Shaping a minibinder against thiamine-phosphate synthase

A proline, its side chain closed into a rigid nonpolar ring, sits in a long loop of thiamine-phosphate synthase from Listeria monocytogenes serotype 4b. The surrounding site, which includes glycine-rich loops and charged side chains, is the target of a 71-residue, three-helix minibinder.

Target sequence: MRAELAVYFIAGTQDIVRGTLPGVLEEALKAGITCFQYREKGAGSLQTASERKEMALECQQLCTKYQVPFIINDDVALALEIGADGIHVGQNDEEIRQVIASCAGKMKIGLSVHSVSEAEEAERLGAVDYIGVGPIFPTISKADAESVSGTAILEEIRRAGIKLPIVGIGGINETNSAEVLTAGADGVSVISAITRSDDCYSVIKQLKNPGYPS

Starting binder: SRYSREEMIASFEEAIRQLEKMIREAGGNHAGLLNRLELVEQAYERFLAAPSVADFRFTDDEMHAMDAAGQ

Predicted complex (target, then binder):
Amino acid sequence: MRAELAVYFIAGTQDIVRGTLPGVLEEALKAGITCFQYREKGAGSLQTASERKEMALECQQLCTKYQVPFIINDDVALALEIGADGIHVGQNDEEIRQVIASCAGKMKIGLSVHSVSEAEEAERLGAVDYIGVGPIFPTISKADAESVSGTAILEEIRRAGIKLPIVGIGGINETNSAEVLTAGADGVSVISAITRSDDCYSVIKQLKNPGYPS
Amino acid sequence: SRYSREEMIASFEEAIRQLEKMIREAGGNHAGLLNRLELVEQAYERFLAAPSVADFRFTDDEMHAMDAAGQ
């Protein structure tokens, strides 16, 4: 799973301000995202199971076309029904054990964690394929800041000896992603850096090539 | 290495400003952005009520709502 975390796009209908989710997703796929998570929840999301399934299938078809893993957020039944490449869930201890029972060996399992102890538990469970760690930058990166902001959790997780693949989550964009990778993440996830961009191609290329001189 | 209390306050206020800007640019009526703003405002309230920075945790939904574009 480690290589697929490099540029991890997360979105649902509620995140789209211009265009459509499939349209934005296809442009992001052309630009080279390495993983997509369909996260359809809350106000502004598709309200019926039928609508959510139709959108998930459309996004999955696009991801398959570009050979990019398609991940479902939370909805285990939908993920199993459509044969998603993975499922991603948050912190709910009962749910993660049920997710493992249903999905291990069928698809990849991602888990959001917020502390070293949660990362230790994820590794101890033995069936989690990657963890999402955040928020790394609760806001836009601080201008002129010289101190490490919010990436310390990544360093602490690695210092604790945890070897799970890590995707950094929260406030990450092309100007701060290199810091996240240096701190121990294997990739970065973004929502608004892509959905707000007039030129997602430029943003995604920079995320794929963070700060290396050529 | 971690955000201080003052830095967290600044982070919440910046996220609110960015979401309010995004909402205005979307015409004031975008349900998804309005929901994100509500989540950030609720998280901010819980943060201010917390005994210390160390006692505060984002929910998963709040974590994603704090993704205010980064640009």
């Amino acid at each position: 799973m480690r290589a697929e975390l490099a540029v991890y796009f997360i979105a649902g209908t509620q995140d789209i301000v211009r265009g459509t989710l499939p349209g934005v997703l296809e442009e992001a796929l052309k630009a080279g995202i390495t993983c997509f998570q369909y996260r359809e929840k809350g106000a502004g999301s598709l309200q019926t199971a039928s609508e959510r399934k139709e959108m998930a299938l459309e996004c999955q078809q696009l991801c398959t076309k570009y050979q990019v893993p398609f991940i479902i957020n939370d909805d285990v039944a939908l993920a199993l029904e459509i044969g998603a490449d993975g499922i991603h869930v948050g912190q709910n201890d009962e749910e993660i054990r049920q997710v493992i029972a249903s999905c291990a060996g069928k698809m990849k399992i991602g888990l959001s964690v917020h502390s070293v102890s949660e990362a230790e538990e994820a590794e101890r469970l033995g069936a989690v394929d990657y963890i999402g760690v955040g928020p790394i930058f609760p806001t836009i990166s601080k201008a002129d800041a010289e101190s490490v902001s919010g990436t310390a959790i990544l360093e602490e997780i690695r210092r604790a000896g945890i070897k799970l693949p890590i995707v950094g989550i929260g406030g990450i964009n092309e100007t701060n992603s290199a810091e996240v990778l240096t701190a121990g993440a294997d990739g970065v996830s973004v929502i608004s850096a892509i959905t707000r961009s007039d030129d997602c191609y430029s943003v995604i290329k920079q995320l794929k090539n963070p700060g290396y001189p050529s | 290495s971690r955000y201080s209390r003052e830095e967290m306050i600044a982070s919440f206020e910046e996220a609110i400003r960015q979401l309010e800007k995004m909402i205005r640019e979307a015409g004031g009526n975008h349900a998804g952005l309005l929901n994100r703003l509500e989540l950030v405002e609720q998280a901010y309230e819980r943060f201010l009520a917390a005994p210390s920075v160390a006692d505060f945790r984002f929910t998963d939904d709040e974590m994603h709502a704090m993704d205010a574009a980064g640009q």

All structures and binding effects here are predicted, not measured. Each trial edits the template, meaning the best binder so far. Edited residues always belong to the binder, and their contact partners to the target.

1. What happens with Ala15→Asn + Asn35→Asp + Met63→Tyr + Met66→Tyr? Ala15 grazes Thr139 and Asn35 rests against Ala43, while on helix 3, Met63 meets Gly134, Pro135 and Ile169, and Met66 meets Pro138. The design ranks far worse and cannot be placed reliably on the target. Rigid rings may not fit where flexible methionines lie, though no edit can be singled out.

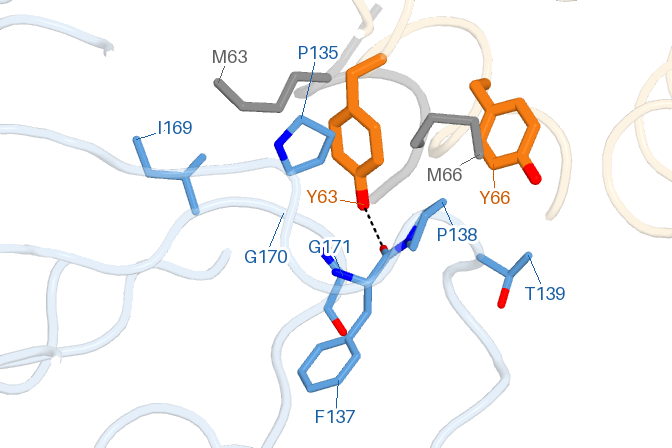
Met63→Tyr and Met66→Tyr near target Pro135, Pro138 and Ile169, with old side chains gray, new ones orange and target residues blue. The close-ups each come from a single predicted structure, whose polar contacts are dashed; the text counts only contacts that most of the models share.

2. How does Glu7→Trp + Met22→Tyr + Met66→Ser + Ala69→Gln fare? Glu7 forms a salt bridge with Lys142, Met66 touches Pro138, and both Met22 and Ala69 lean on Arg196. Predicted binding is greatly reduced, with no dependable arrangement of the complex. Losing a charge pair and a nonpolar contact while crowding Arg196 is one possible cause.

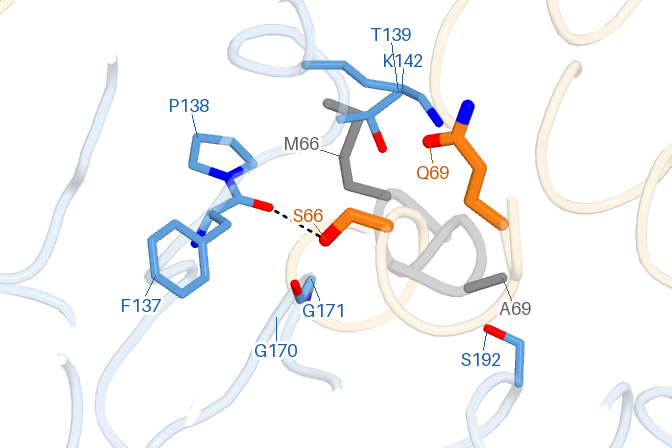
Met66→Ser and Ala69→Gln with target Pro138, Lys142 and Ser192.

3. Does Asp67→Glu matter? On helix 3, Asp67 lies against Ile191 and hydrogen-bonds to that residue's backbone, while its own backbone bonds to Ser192. The edit is predicted to weaken binding sharply, leaving the binder's placement uncertain. Since the charge is the same, the extra carbon probably spoils a close fit.

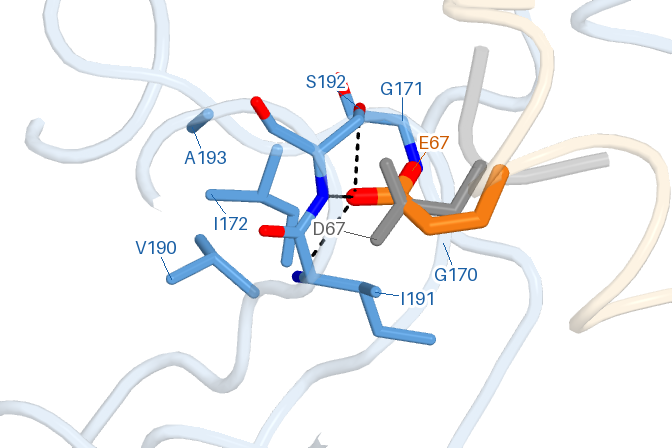
Asp67→Glu with target Gly170, Ile191 and Ser192.

4. What comes of Ser11→Val + Gly32→Ala + Asn35→Asp + Glu41→Gln? Ser11 contacts Pro138 and Thr139; on helix 2, Gly32 skims Gln14, Ala43 and Gly44, Asn35 meets Ala43, and Glu41 has no regular partner. This combination ranks worse. Val11 keeps the serine's contacts, Ala32 meets Gln14, and Asp35 bonds to the Ala43 backbone. However, the binder shifts, losing the hydrogen bond from its His30 to target Ile16 and bringing its Arg36 near the target's similarly positive Arg196. Those costs may outweigh the local gains.

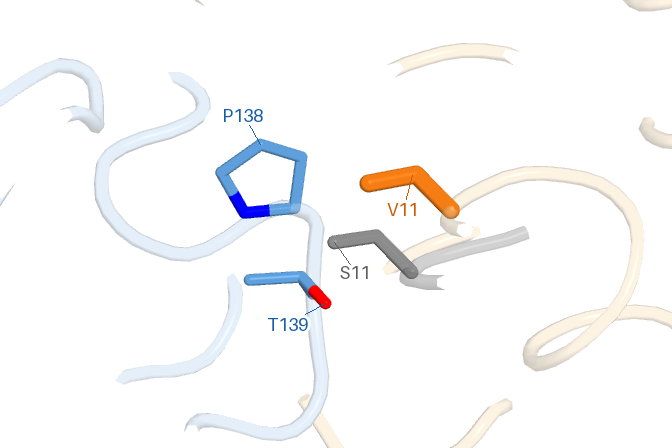
Ser11→Val beside target Pro138 and Thr139.

5. What does Asp60→Glu do, given that this helix 3 aspartate hydrogen-bonds to His114? Predicted binding is essentially unchanged, so the template stays. The longer acid bonds to Ser112 instead, apparently an even trade.

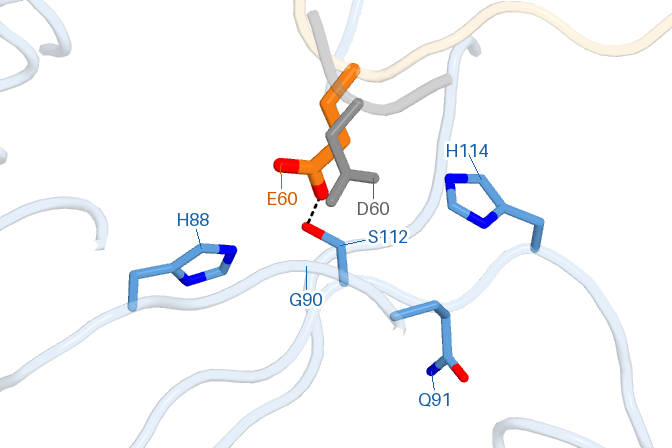
Asp60→Glu with target Ser112 and His114.

6. How is Ala68→Tyr received? Near the end of helix 3, Ala68 bonds to Arg196 through its backbone. The variant is predicted to bind slightly more weakly. Tyr68 reaches Asp15, but the binder moves and loses hydrogen bonds to target Ile16 and Ser192, perhaps the price of accommodating the ring.

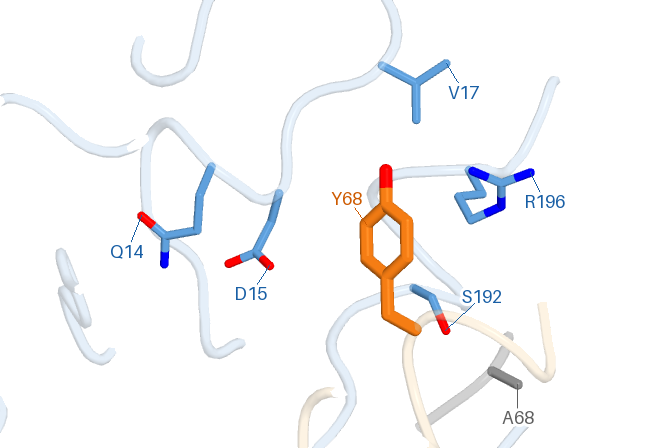
Ala68→Tyr with target Asp15, Ser192 and Arg196.

7. Does Ala10→Gln make a difference at a helix 1 position with no lasting target contact? It ranks about the same and is not kept. Gln10 only brushes Asp144, probably too lightly to count.

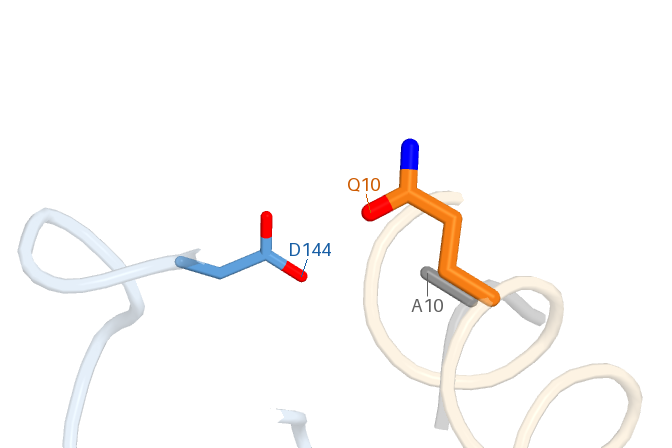
Ala10→Gln near target Asp144.

8. What follows from Arg36→Thr, replacing a helix 2 arginine that hydrogen-bonds to Ser192? The edit is expected to enhance affinity, and this design becomes the template. Thr36 has no stable partner, but the binder resettles: its Gln18 bonds to target Arg196 and its Val53 meets target Ile140, although its Asp67 loses the bond to the Ile191 backbone. Removing a long, positive side chain near Arg196 may allow a better overall fit.

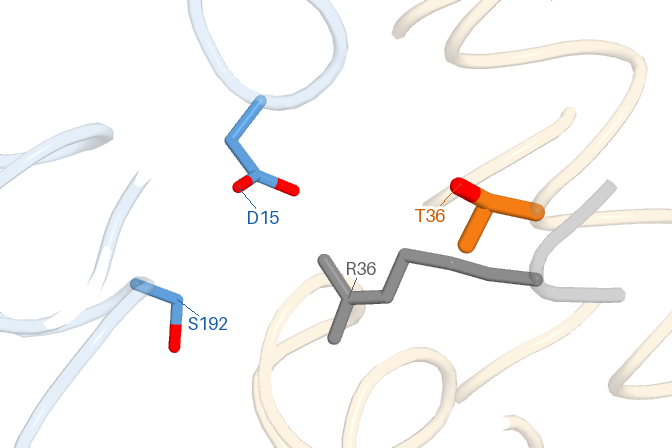
Arg36→Thr with target Asp15 and Ser192.

9. Where does Tyr3→Trp + Gly32→Phe + Met63→Leu + Gly70→Gln lead? Tyr3 lies along Phe137, Pro138 and Thr139, and Met63 against Gly134, Pro135, Ile169 and Gly170. Gly32 makes glancing contact around Ala43, as does Gly70 around Ser192. Predicted binding is reduced, and no trustworthy placement emerges. Branched leucine may fit poorly, or the glycine positions may lack room, but these effects cannot be separated.

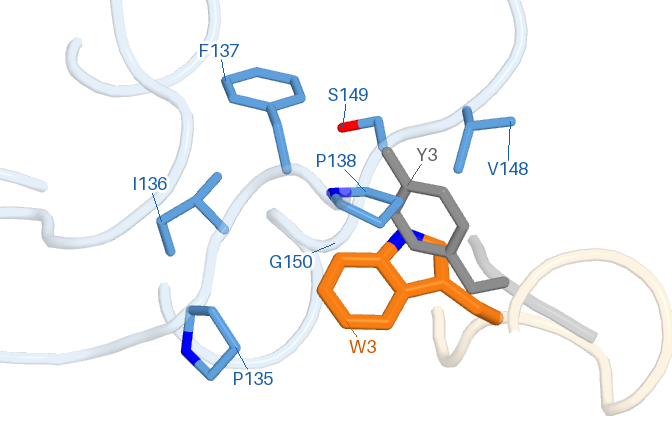
Tyr3→Trp with target Pro135, Phe137 and Pro138, the old binder overlaid on the new pose.

10. What is the effect of Glu7→Tyr, now that this helix 1 glutamate has no persistent partner? The design ranks slightly better and takes over as the template. Tyr7 settles against Pro138, and as the binder shifts, its Tyr3 bonds to the backbone of target Ile136. Aromatic faces pair well with proline rings, which plausibly explains the small gain.

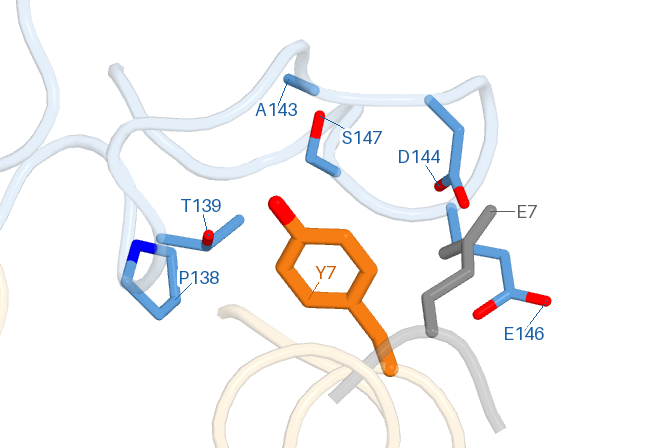
Glu7→Tyr with target Pro138, Thr139 and Ser147.

11. How does Tyr3→Trp + Gln18→Glu + Ala31→Pro + Asn35→Tyr compare? Tyr3 bonds to Ile136 and touches Pro138 and Gly150, Gln18 now only grazes Arg196, Ala31 skims Ala43 and Gly44, and Asn35 meets Ala43. This version is predicted to bind more tightly, and all four edits carry forward. Trp3 spreads across Pro135, Phe137, Pro138 and Val148, and bonds to the Val148 backbone. Glu18 forms a salt bridge with Arg196, Tyr35 covers Gly42 and Ala43, and Pro31 stays peripheral. Broader packing and charge pairing probably help, but no edit is isolated, and Trp3 also appears in the poorer design of trial 9.

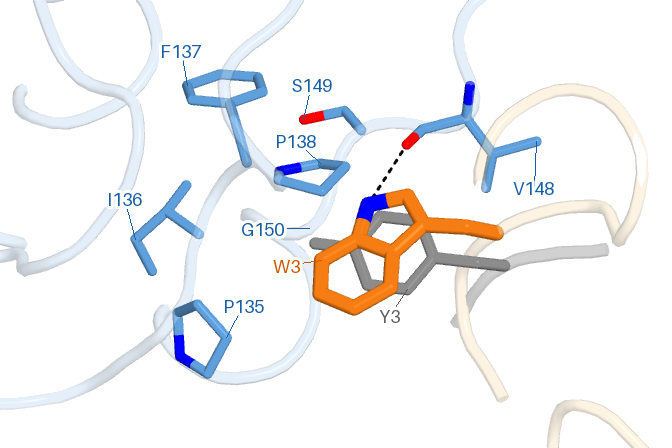
Tyr3→Trp with target Pro135, Phe137, Pro138 and Val148.

12. What about Thr36→Gln, where the threonine holds no consistent contact? Predicted binding is about level, so Thr36 stays. Gln36 hydrogen-bonds to Asp15, but binder Tyr7 loses target Pro138 and binder Met63 loses target Ile169. With two neutral residues faring alike, the gain in trial 8 seems to come from removing arginine.

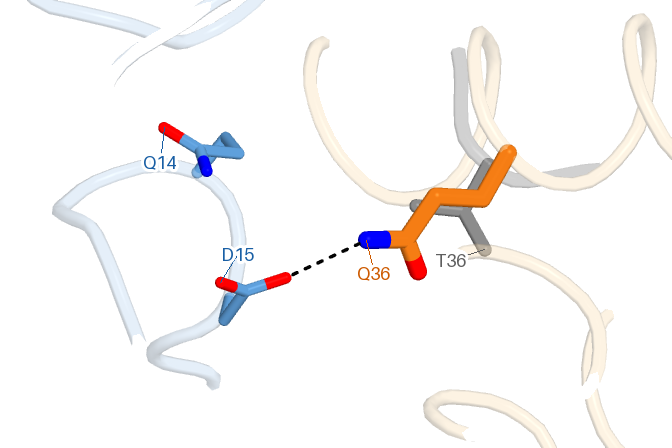
Thr36→Gln beside target Gln14 and Asp15.

13. What results from Arg2→Leu + Tyr7→Asn + His64→Lys + Gln71→Asn? Arg2 bonds to the Pro135 backbone, Tyr7 contacts Pro138 and Ser147, and Gln71 brushes Asn173 and Arg196. His64, on helix 3, hydrogen-bonds to Asp15 and Arg39 and touches Ile191. The set is expected to reduce affinity greatly, and the binding geometry becomes unclear. A positive lysine beside Arg39 is one suspect, and the missing ring at Pro138 another.

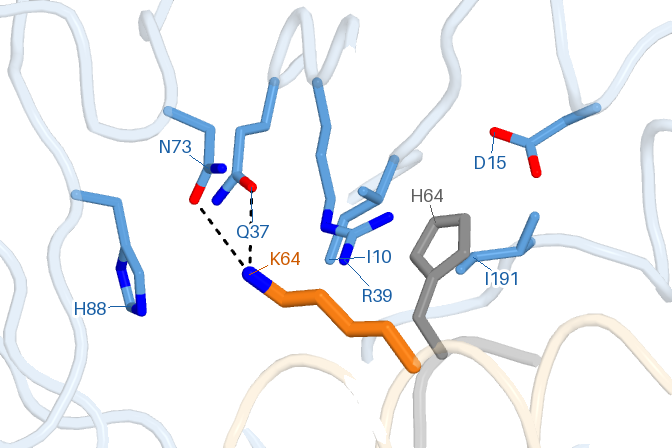
His64→Lys with target Asp15, Arg39 and Ile191.

14. How does the template respond to Tyr7→Trp + Asp60→Lys + Met66→Ser + Asp67→Ser? Tyr7 meets Pro138 and Ser147, Asp60 sits loosely near Arg39 and His114, Met66 skims Pro138 and Thr139, and Asp67 nestles against Gly170 and Ile191. The result ranks far worse, with no convincing docked position. Adding positive charge near Arg39 and shortening Asp67 could both contribute.

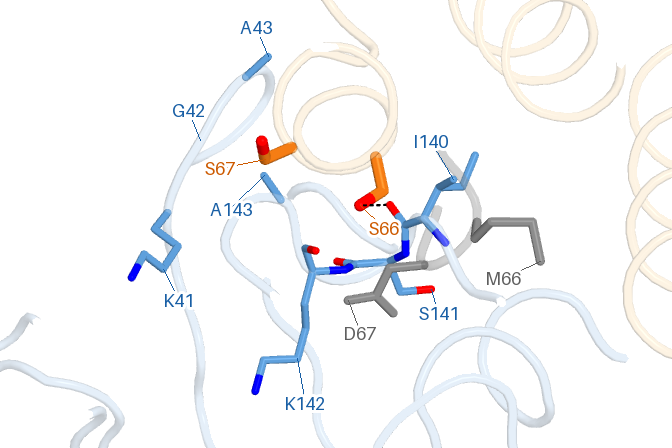
Asp67→Ser and Met66→Ser with target Lys41, Ile140 and Lys142, the old binder overlaid on the new pose.

The best design overall comes from trial 11 and carries Tyr3→Trp + Glu7→Tyr + Gln18→Glu + Ala31→Pro + Asn35→Tyr + Arg36→Thr. It ranks far better than the start, though its interface is predicted with only moderate confidence.

Final binder: SRWSREYMIASFEEAIRELEKMIREAGGNHPGLLYTLELVEQAYERFLAAPSVADFRFTDDEMHAMDAAGQ

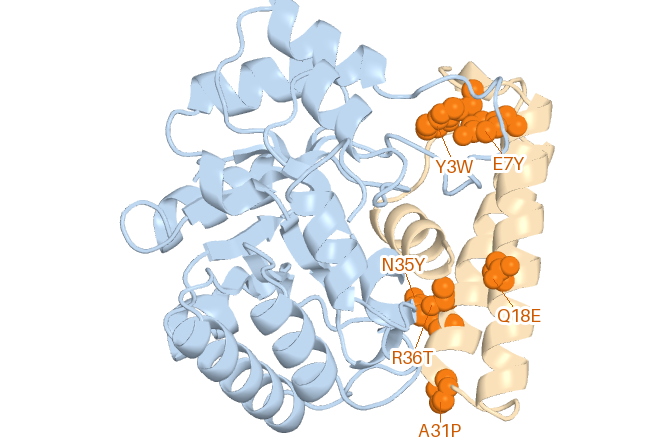
The final complex, with the target pale blue, the binder pale orange and side chains that differ from the start as orange spheres.

What does this target want from a binder? The predictions favor aromatic rings at binder positions 3 and 7 around target Pro138, and a neutral residue rather than arginine at position 36. They also favor an acid at 18 facing target Arg196 and a tyrosine at 35 over target Gly42 and Ala43, although these, like Trp3, are supported only as a group.

On helix 3, the favored design keeps Asp61 paired with target Arg39 and Lys41, flexible Met63 against target Pro135 and Ile169, His64 bonded to target Asp15 and Arg39, and short Asp67 beside target Ile191. The clearest thing to avoid is lengthening Asp67 to glutamate, while tyrosine at 68 carries a slight predicted cost. Combined edits also caution, less conclusively, against replacing Met63 or Met66 and against putting lysine at 60 or 64.